# Substitutions in an antibody Fv against archaeal ribonuclease P protein component 1

The site on ribonuclease P protein component 1, from a Candidatus Woesearchaeota archaeon, posed a mixed chemical problem. Leucines lay among lysines, asparagines and acidic residues, so a binder had to cover nonpolar surface without stranding the polar groups beside it. All structures and outcomes here are model predictions, and experiments might show something different.

Target: MEKNVDILRGEFIGKQVKALNKGTEGKIIDESKNSFLIRTKNNMKKRLLKQNALFELKLKSGNALIDGNSILMKPEDRIKIRKPAQRVPKI

Starting Fv: VH: QVQLQQSGAELARPGASVKLSCKASGYSITDRLIQWLKQRPGQGLEWIGAIYASAGYTKFTQKFKDKATLTADKSSTTAYMQLSSLASEDSAVYYCAREADDEPNLAYWGQGTTLTVSS VL: QAVVTQESALTTSPGETVTLTCRSSTGAVAESNDANWVQEKPDHLFTGLIGGTSKRAPGVPARFSGSLIGDKAALIITGAQTEDEAIYFCALWQNLIWVFGGGTKLTVL

The two are predicted to dock like this:
């Protein structure tokens, strides 16, 4: 599912998102550890839980699919996600 | 109004493949999560998997990941499921389903396609 | 993976309130499991009734409602009618898949 760690480190507020498991979509106006607060096209606020969600995040570089379980963390922690150190065998 | 029209009954031999179709009327199919399900005679429903073609996404349960292949064609508004290496346990009625516009996720169902695998 | 368990059969009478339940082997059913209820009537006629625990599909009669009750999802039929005689499936969303219960056969006498 997750293809790009750099996407996970980006700011999500202001981005368009769809929860594919629900069909619900809107613009992210706030983010917490467990949820997005979105504004729908009908100007309604809705909370999208991250747990078990399958998100399509719409970006200028192309849409990304995100497993909501992989981002069950505060936004400040999410932007600090790091790749594991990669060990290279010595000859 | 959402209508899902599935292809007609199939008779196949063991070891063959079959491709079932699910045509949407009045709506796009590639920007919806299209679900596929199996019901054997006298048994309940099994979820096979889903396709969200506009993002290149497919997902299957472990049981079906090597049995089923999902595709969709935007111009014909048709989703397809191919079943390979058919066996008697693949004899069942197969359904496609899709979401309502906000929820529920399994709101609209096709009429089902009966597959019979026999020697 | 999870096992979803429903009553195998329930009997009710016209005008009665009946509650069908849906339990998960992995723990309490939560809002994030997006409980869906699907009705099967004779000759393989499937209709989605409830999703997201409590949201009725368009055109579903108001006598059908859904909620979480204790650790379970529930489908509540308030004032059952004879045409409600059917098999009712619960589906729970977890780990990006749907897991279906075995279905409840509701008889209305």

Numbering is sequential along each chain, not by an antibody convention. At the start, the heavy chain covered target L20, L54 and L65 and presented acids to target K18, K22 and K46, while the light chain met the region around target N21 and N52.

## Step 1: heavy-chain A55G + light-chain N95S

This pair was strongly disfavored by the calculation relative to the start. Heavy-chain A55 had rested against target L65, and light-chain N95 had grazed target N52 and N69. Glycine removes a methyl group and loosens the backbone, but the variant could not be placed reliably, so the cause stayed unresolved.

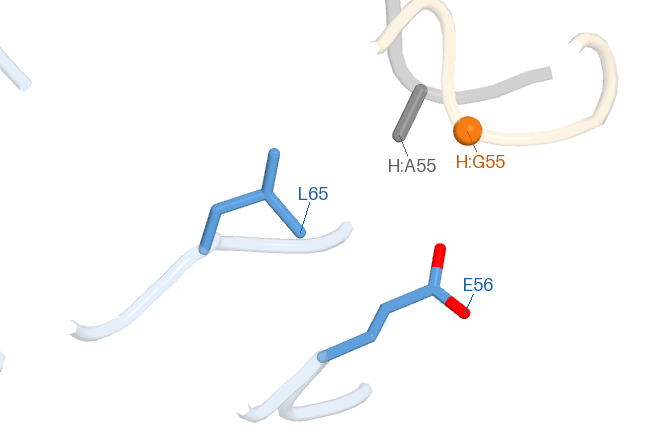
Heavy-chain A55G near target E56 and L65, with the old side chain gray, the new one orange and target residues blue. Only one of the repeated predictions is pictured each time, with dashes for its possible hydrogen bonds; some don't hold up in repeat predictions, and the text doesn't count them.

## Step 2: heavy-chain S28D + E103S

These substitutions were predicted to strengthen binding and became the running best. Heavy-chain position 28 made no lasting contact in either form. Heavy-chain S103 traded the glutamate's salt bridge with target K22 for a backbone-to-backbone hydrogen bond, while heavy-chain P104 settled against that lysine and heavy-chain D102 bonded to the target G23 backbone. A closer fit of the loop may have outweighed the lost charge pair.

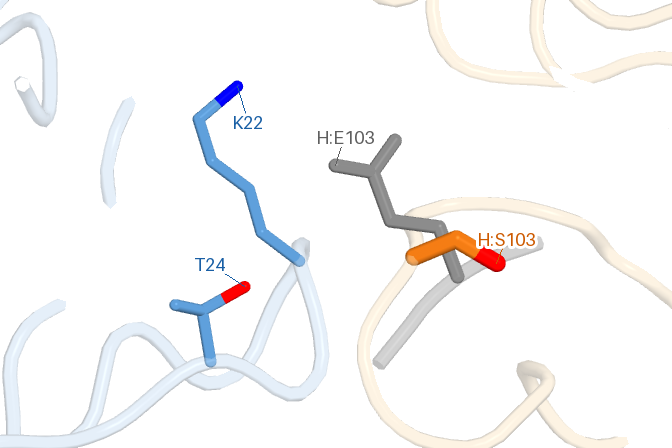
Heavy-chain E103S beside target K22 and T24.

## Step 3: heavy-chain A55Q + light-chain S54T + Q94D

The modelled interaction got stronger with this trio, which was carried forward. Heavy-chain Q55 retained the contact with target L65 and added a hydrogen bond to target E56, as suits an amide at the edge of a nonpolar patch. Light-chain position 54 stayed off the target and position 94 only brushed target N52. Glutamine was thus the likeliest contributor, though it was not tested alone, and the new backbone bonds to target K22 and G23 disappeared.

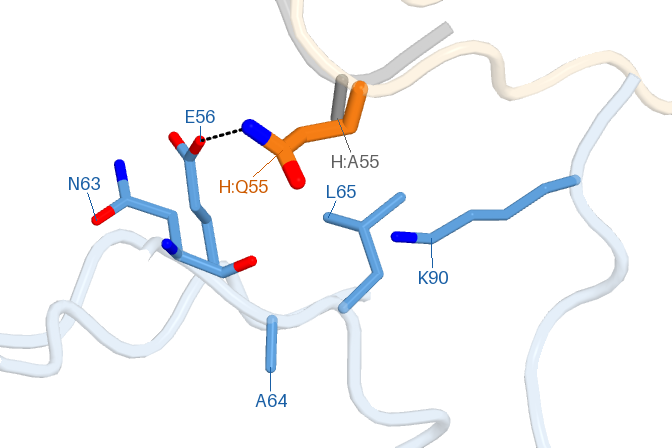
Heavy-chain A55Q among target E56, N63, A64, L65 and K90.

## Step 4: heavy-chain Q55M + Y57R + D101S

This variant was expected to be a much weaker binder than the running best. Heavy-chain M55 touched target E56, N63 and L65 but lost the hydrogen bond. Heavy-chain R57 gave up the tyrosine's contacts with target L54 and V88, reaching instead to target I91 and the P89 backbone. Heavy-chain position 101 stayed peripheral. Replacing an aromatic ring with a charge over leucines plausibly added to the cost.

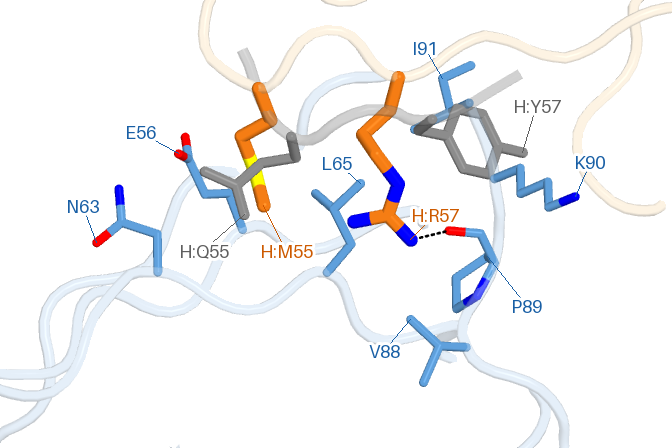
Heavy-chain Q55M + Y57R with target E56, N63, L65 and V88 through I91.

## Step 5: heavy-chain L33I + D101A + light-chain D94L

The calculation heavily disfavored these three substitutions. Heavy-chain L33 had spanned target L20, N21 and L54, whereas isoleucine, which branches nearer the backbone, reached only L20. Heavy-chain position 101 and light-chain position 94 had little contact to lose, yet light-chain E31, N95 and L96 lost contacts with target L49, N52 and L54, respectively, suggesting a wider disturbance.

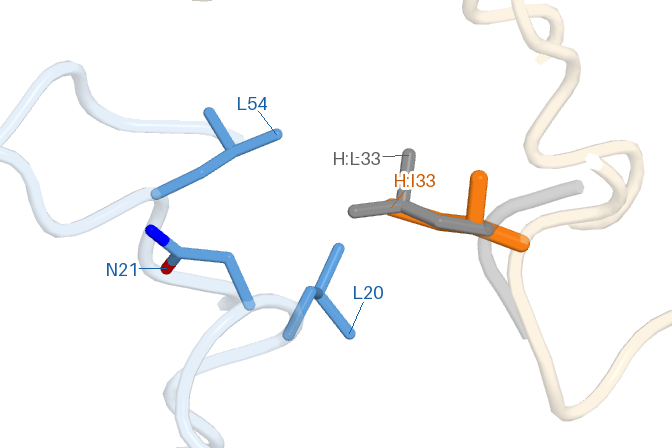
Heavy-chain L33I against target L20, N21 and L54.

## Step 6: heavy-chain D31E + Y52A + light-chain S32A

Together these were predicted to weaken binding. Heavy-chain Y52 had covered target L20 and L65 and donated a hydrogen bond to target E56; alanine scarcely reached the leucines. Heavy-chain S54 picked up a bond to E56 as Q55 lost its own. Heavy-chain E31 kept its backbone bond to target K18, and light-chain A32 lost a bond to target K22 but still met Q51 and N52. The missing ring seemed the main liability.

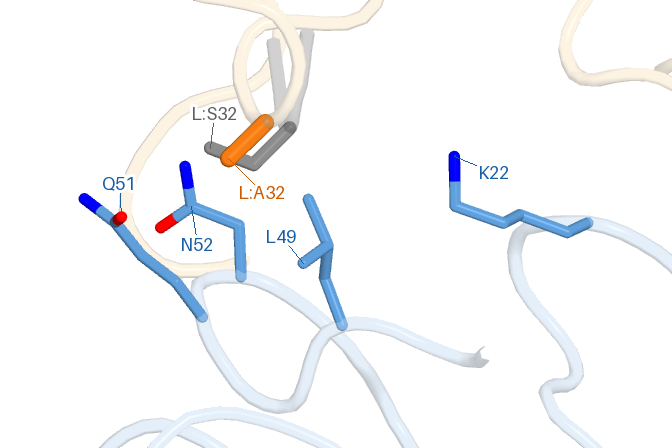
Light-chain S32A near target K22, L49, Q51 and N52.

## Step 7: heavy-chain Q55L + P104R + light-chain N95D

With this set, the modelled interaction got weaker. Heavy-chain L55 lay against target E56 without hydrogen bonding to it, and heavy-chain R104 abandoned the proline's contact with target K22. Light-chain D95 lost the asparagine's bonds to target N52 and N69. Each substitution removed something, so none could be singled out.

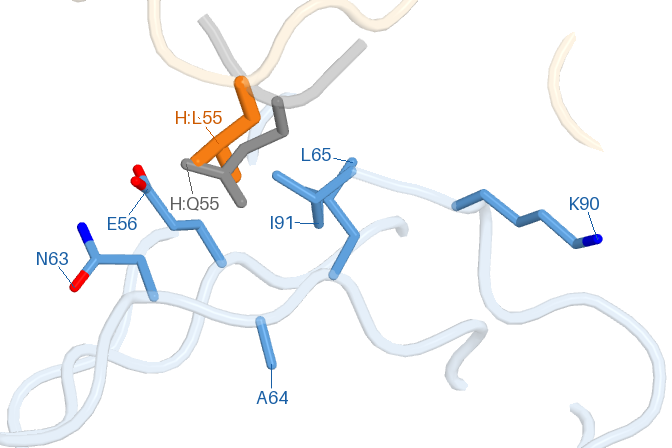
Heavy-chain Q55L among target E56, N63, A64, L65, K90 and I91.

## Step 8: heavy-chain L33I + Y57F

These conservative substitutions were predicted to weaken binding sharply. Heavy-chain F57 preserved the tyrosine's contacts with target L54, L65 and V88, but heavy-chain I33 again reached only target L20. The Fv shifted, and heavy-chain D31 lost its bond to target K18. A second large loss involving isoleucine pointed toward position 33, without clearing the phenylalanine.

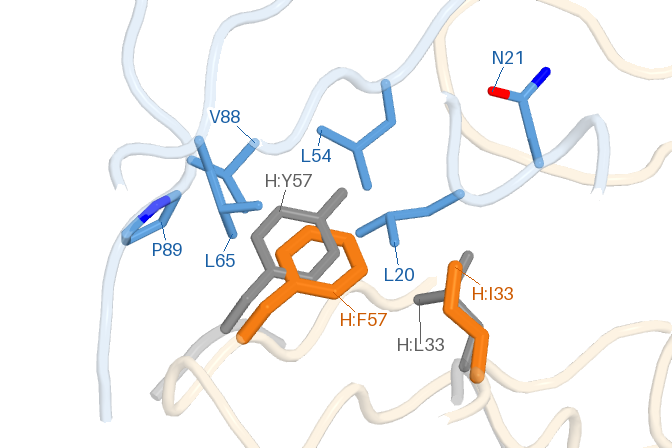
Heavy-chain L33I + Y57F with target L20, N21, L54, L65, V88 and P89.

## Step 9: heavy-chain Q55I + light-chain L96Y

A far weaker binder was expected from this pair. Light-chain Y96 kept the leucine's contacts with target L54 and D67 and added hydrogen bonds to target A53, D67 and N69. Heavy-chain I55 kept target L65 but lost the bond to E56, and contacts with target N21, K22 and N52 were rearranged elsewhere. The tyrosine's richer network did not rescue the design, and the contacts did not explain the size of the loss.

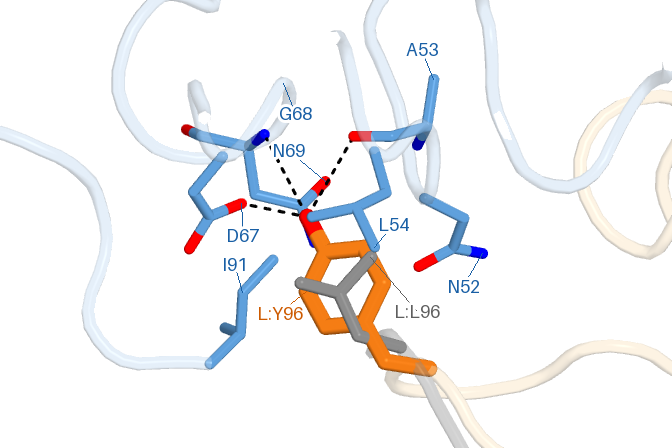
Light-chain L96Y among target N52, A53, L54, D67, G68, N69 and I91.

## Step 10: light-chain A30T + S32A

These two left predicted binding essentially unchanged, and the running best stood. Light-chain position 30 stayed clear of the target. Light-chain A32 lost its bond to target K22 but still touched target Q51 and bonded to N52 through its backbone, suggesting that the serine hydroxyl was dispensable.

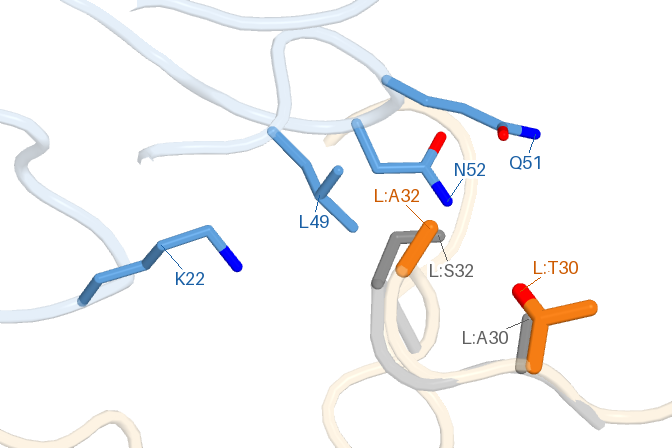
Light-chain A30T + S32A, with target K22, L49, Q51 and N52.

## Step 11: heavy-chain L33W + light-chain W93Y + N95S

The modelled interaction became much weaker with these substitutions. Heavy-chain W33 bonded to the target L20 backbone but lost target N21, and heavy-chain Y52 switched its hydrogen bond from target E56 to K18, perhaps displaced by the bulky indole. Light-chain Y93 still touched target N21 and N52 but lacked the tryptophan's bond to the N52 backbone. Light-chain S95 lost the bond to target N69.

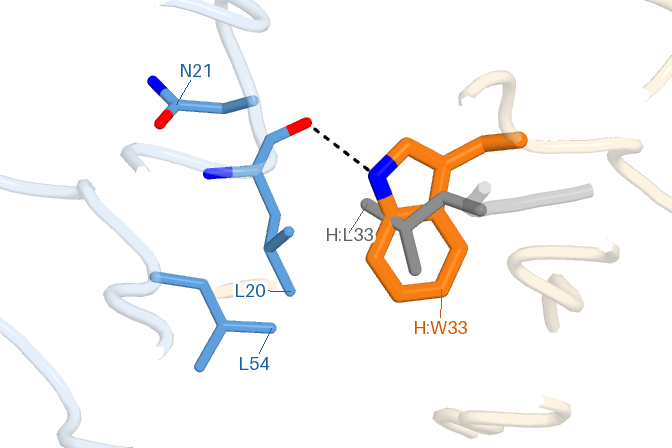
Heavy-chain L33W beside target L20, N21 and L54.

## Step 12: heavy-chain D102L + light-chain S32D

This combination was strongly disfavored by the calculation. Heavy-chain D102 had only skimmed target K22 and G23, while light-chain S32 had fitted against target K22, Q51 and N52. A carboxylate in that snug spot might be costly to desolvate, but no dependable complex emerged to test the idea.

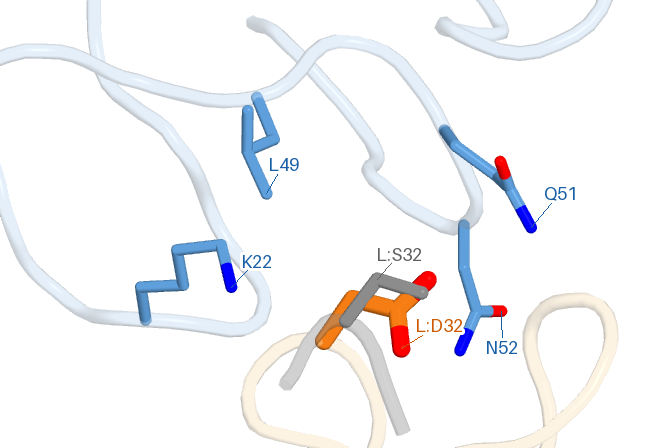
Light-chain S32D near target K22, L49, Q51 and N52.

## Step 13: light-chain S32A + L96G

Shortening both side chains was predicted to weaken binding. Light-chain G96 lost the leucine's hold on target L54 and D67, and neighboring N95 lost its bond to target N52. Light-chain A32 retained only target Q51. Since S32A had been tolerated in step 10, the glycine was the more probable cause.

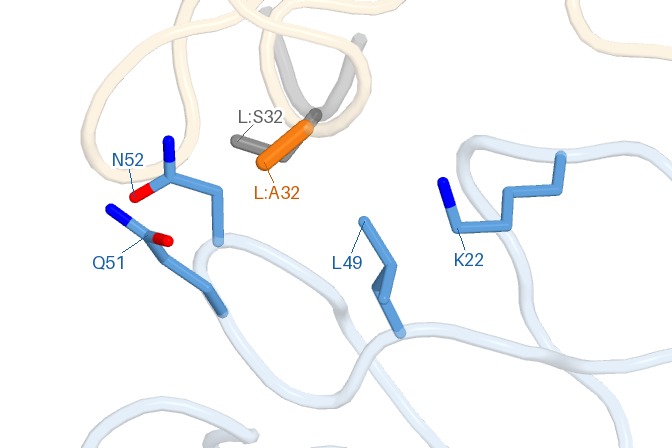
Light-chain S32A with target K22, L49, Q51 and N52.

## Step 14: heavy-chain Y52E + D102T + light-chain W93Y

This trio was expected to give a much weaker binder. Its placement was too uncertain to assign new contacts. Heavy-chain Y52E replaced the ring covering target L20 and L65 with an acid, where the tyrosine had bonded to acidic target E56, so repulsion was plausible. Light-chain W93Y also altered the ring facing target N21 and N52, whereas heavy-chain D102 had been marginal.

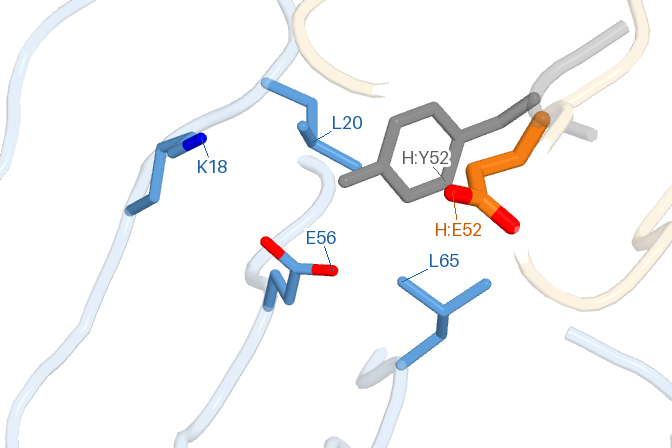
Heavy-chain Y52E near target K18, L20, E56 and L65.

## Step 15: heavy-chain E99I + N105L

The calculation favored this pair, which became the running best. Heavy-chain E99 had initially formed a salt bridge with target K18 but by now only grazed target N21. Isoleucine lay against target K22, whose methylene chain offers nonpolar surface, and heavy-chain S103 regained its backbone bond to that residue. Heavy-chain L105, like the asparagine, made no persistent target contact. Removing an unpaired charge may have helped, and the gain came despite heavy-chain L33 losing target N21.

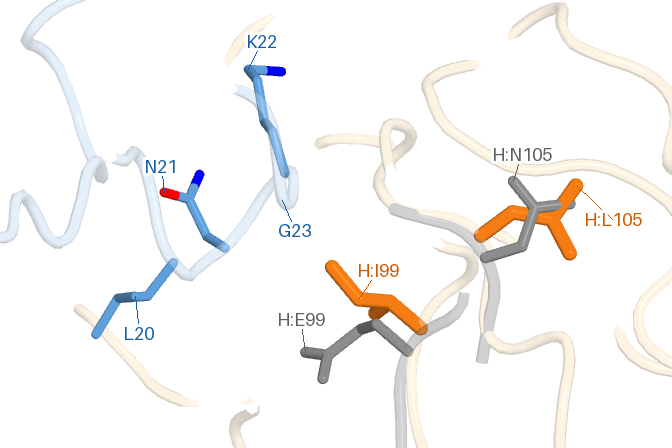
Heavy-chain E99I + N105L beside target L20, N21, K22 and G23.

## Step 16: heavy-chain D101N + D102G

Removing both acids made little difference to the modelled interaction, and the pair was not retained. Heavy-chain N101 remained at the fringe near target G23. Heavy-chain G102 exchanged faint contacts with target K22, T24 and K46 for a backbone bond to G23. Neither charge appeared necessary at this stage.

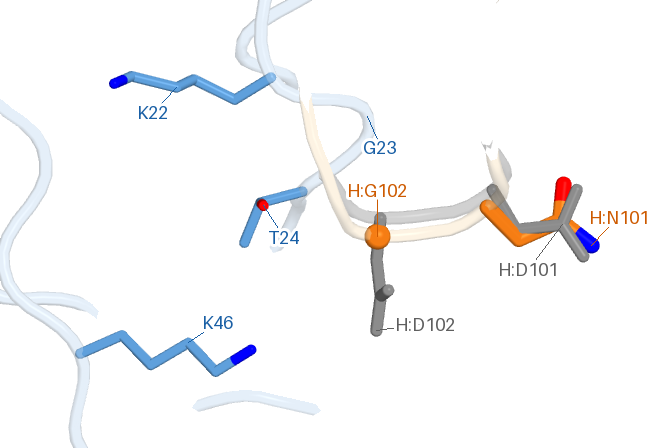
Heavy-chain D101N + D102G with target K22, G23, T24 and K46.

## Step 17: light-chain S32A + T53I

These substitutions were about neutral in the calculation and were not carried forward. Light-chain A32 again touched target Q51 and used its backbone to bond to target N52. Light-chain position 53 stayed away from the interface.

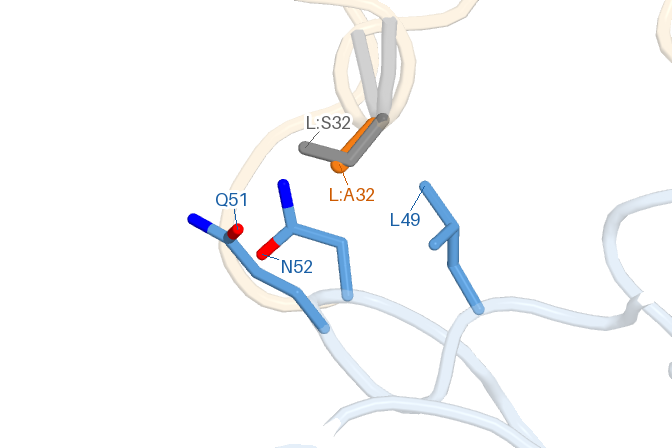
Light-chain S32A near target L49, Q51 and N52.

## The resulting design

The best design overall came from step 15, carrying heavy-chain S28D + A55Q + E99I + E103S + N105L and light-chain S54T + Q94D. It was predicted to bind far more strongly than the start, with a confidently modelled interface.

Final Fv: VH: QVQLQQSGAELARPGASVKLSCKASGYDITDRLIQWLKQRPGQGLEWIGAIYASQGYTKFTQKFKDKATLTADKSSTTAYMQLSSLASEDSAVYYCARIADDSPLLAYWGQGTTLTVSS VL: QAVVTQESALTTSPGETVTLTCRSSTGAVAESNDANWVQEKPDHLFTGLIGGTTKRAPGVPARFSGSLIGDKAALIITGAQTEDEAIYFCALWDNLIWVFGGGTKLTVL

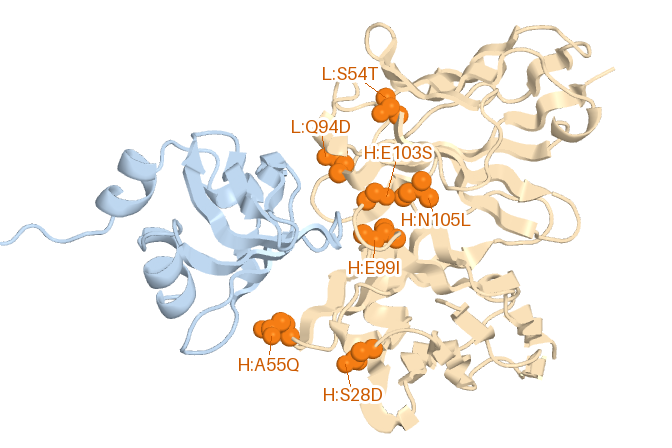
The final complex, with the target pale blue, the binder pale orange and side chains that differ from the start as orange spheres.

## What this target wants

Because substitutions came in groups, these preferences are inferences. Over target L20, L54 and L65, the predictions favor heavy-chain leucine at 33 and tyrosines at 52 and 57, with a hydrogen-bond donor such as glutamine at 55 facing target E56. Around target K22, they favor nonpolar contact from heavy-chain I99 and P104, a small residue at heavy-chain 103, and a salt bridge from light-chain D34. Near target N52 and L54, they favor light-chain W93, N95 and L96, with serine or alanine at 32.

The predictions argue against isoleucine or tryptophan at heavy-chain 33, shrinking or charging the heavy-chain tyrosines, replacing heavy-chain Q55 with a nonpolar residue, and glycine or tyrosine at light-chain 96. Across the site, they favor a close fit with well-placed hydrogen bonds over simply matching each target lysine with an acid.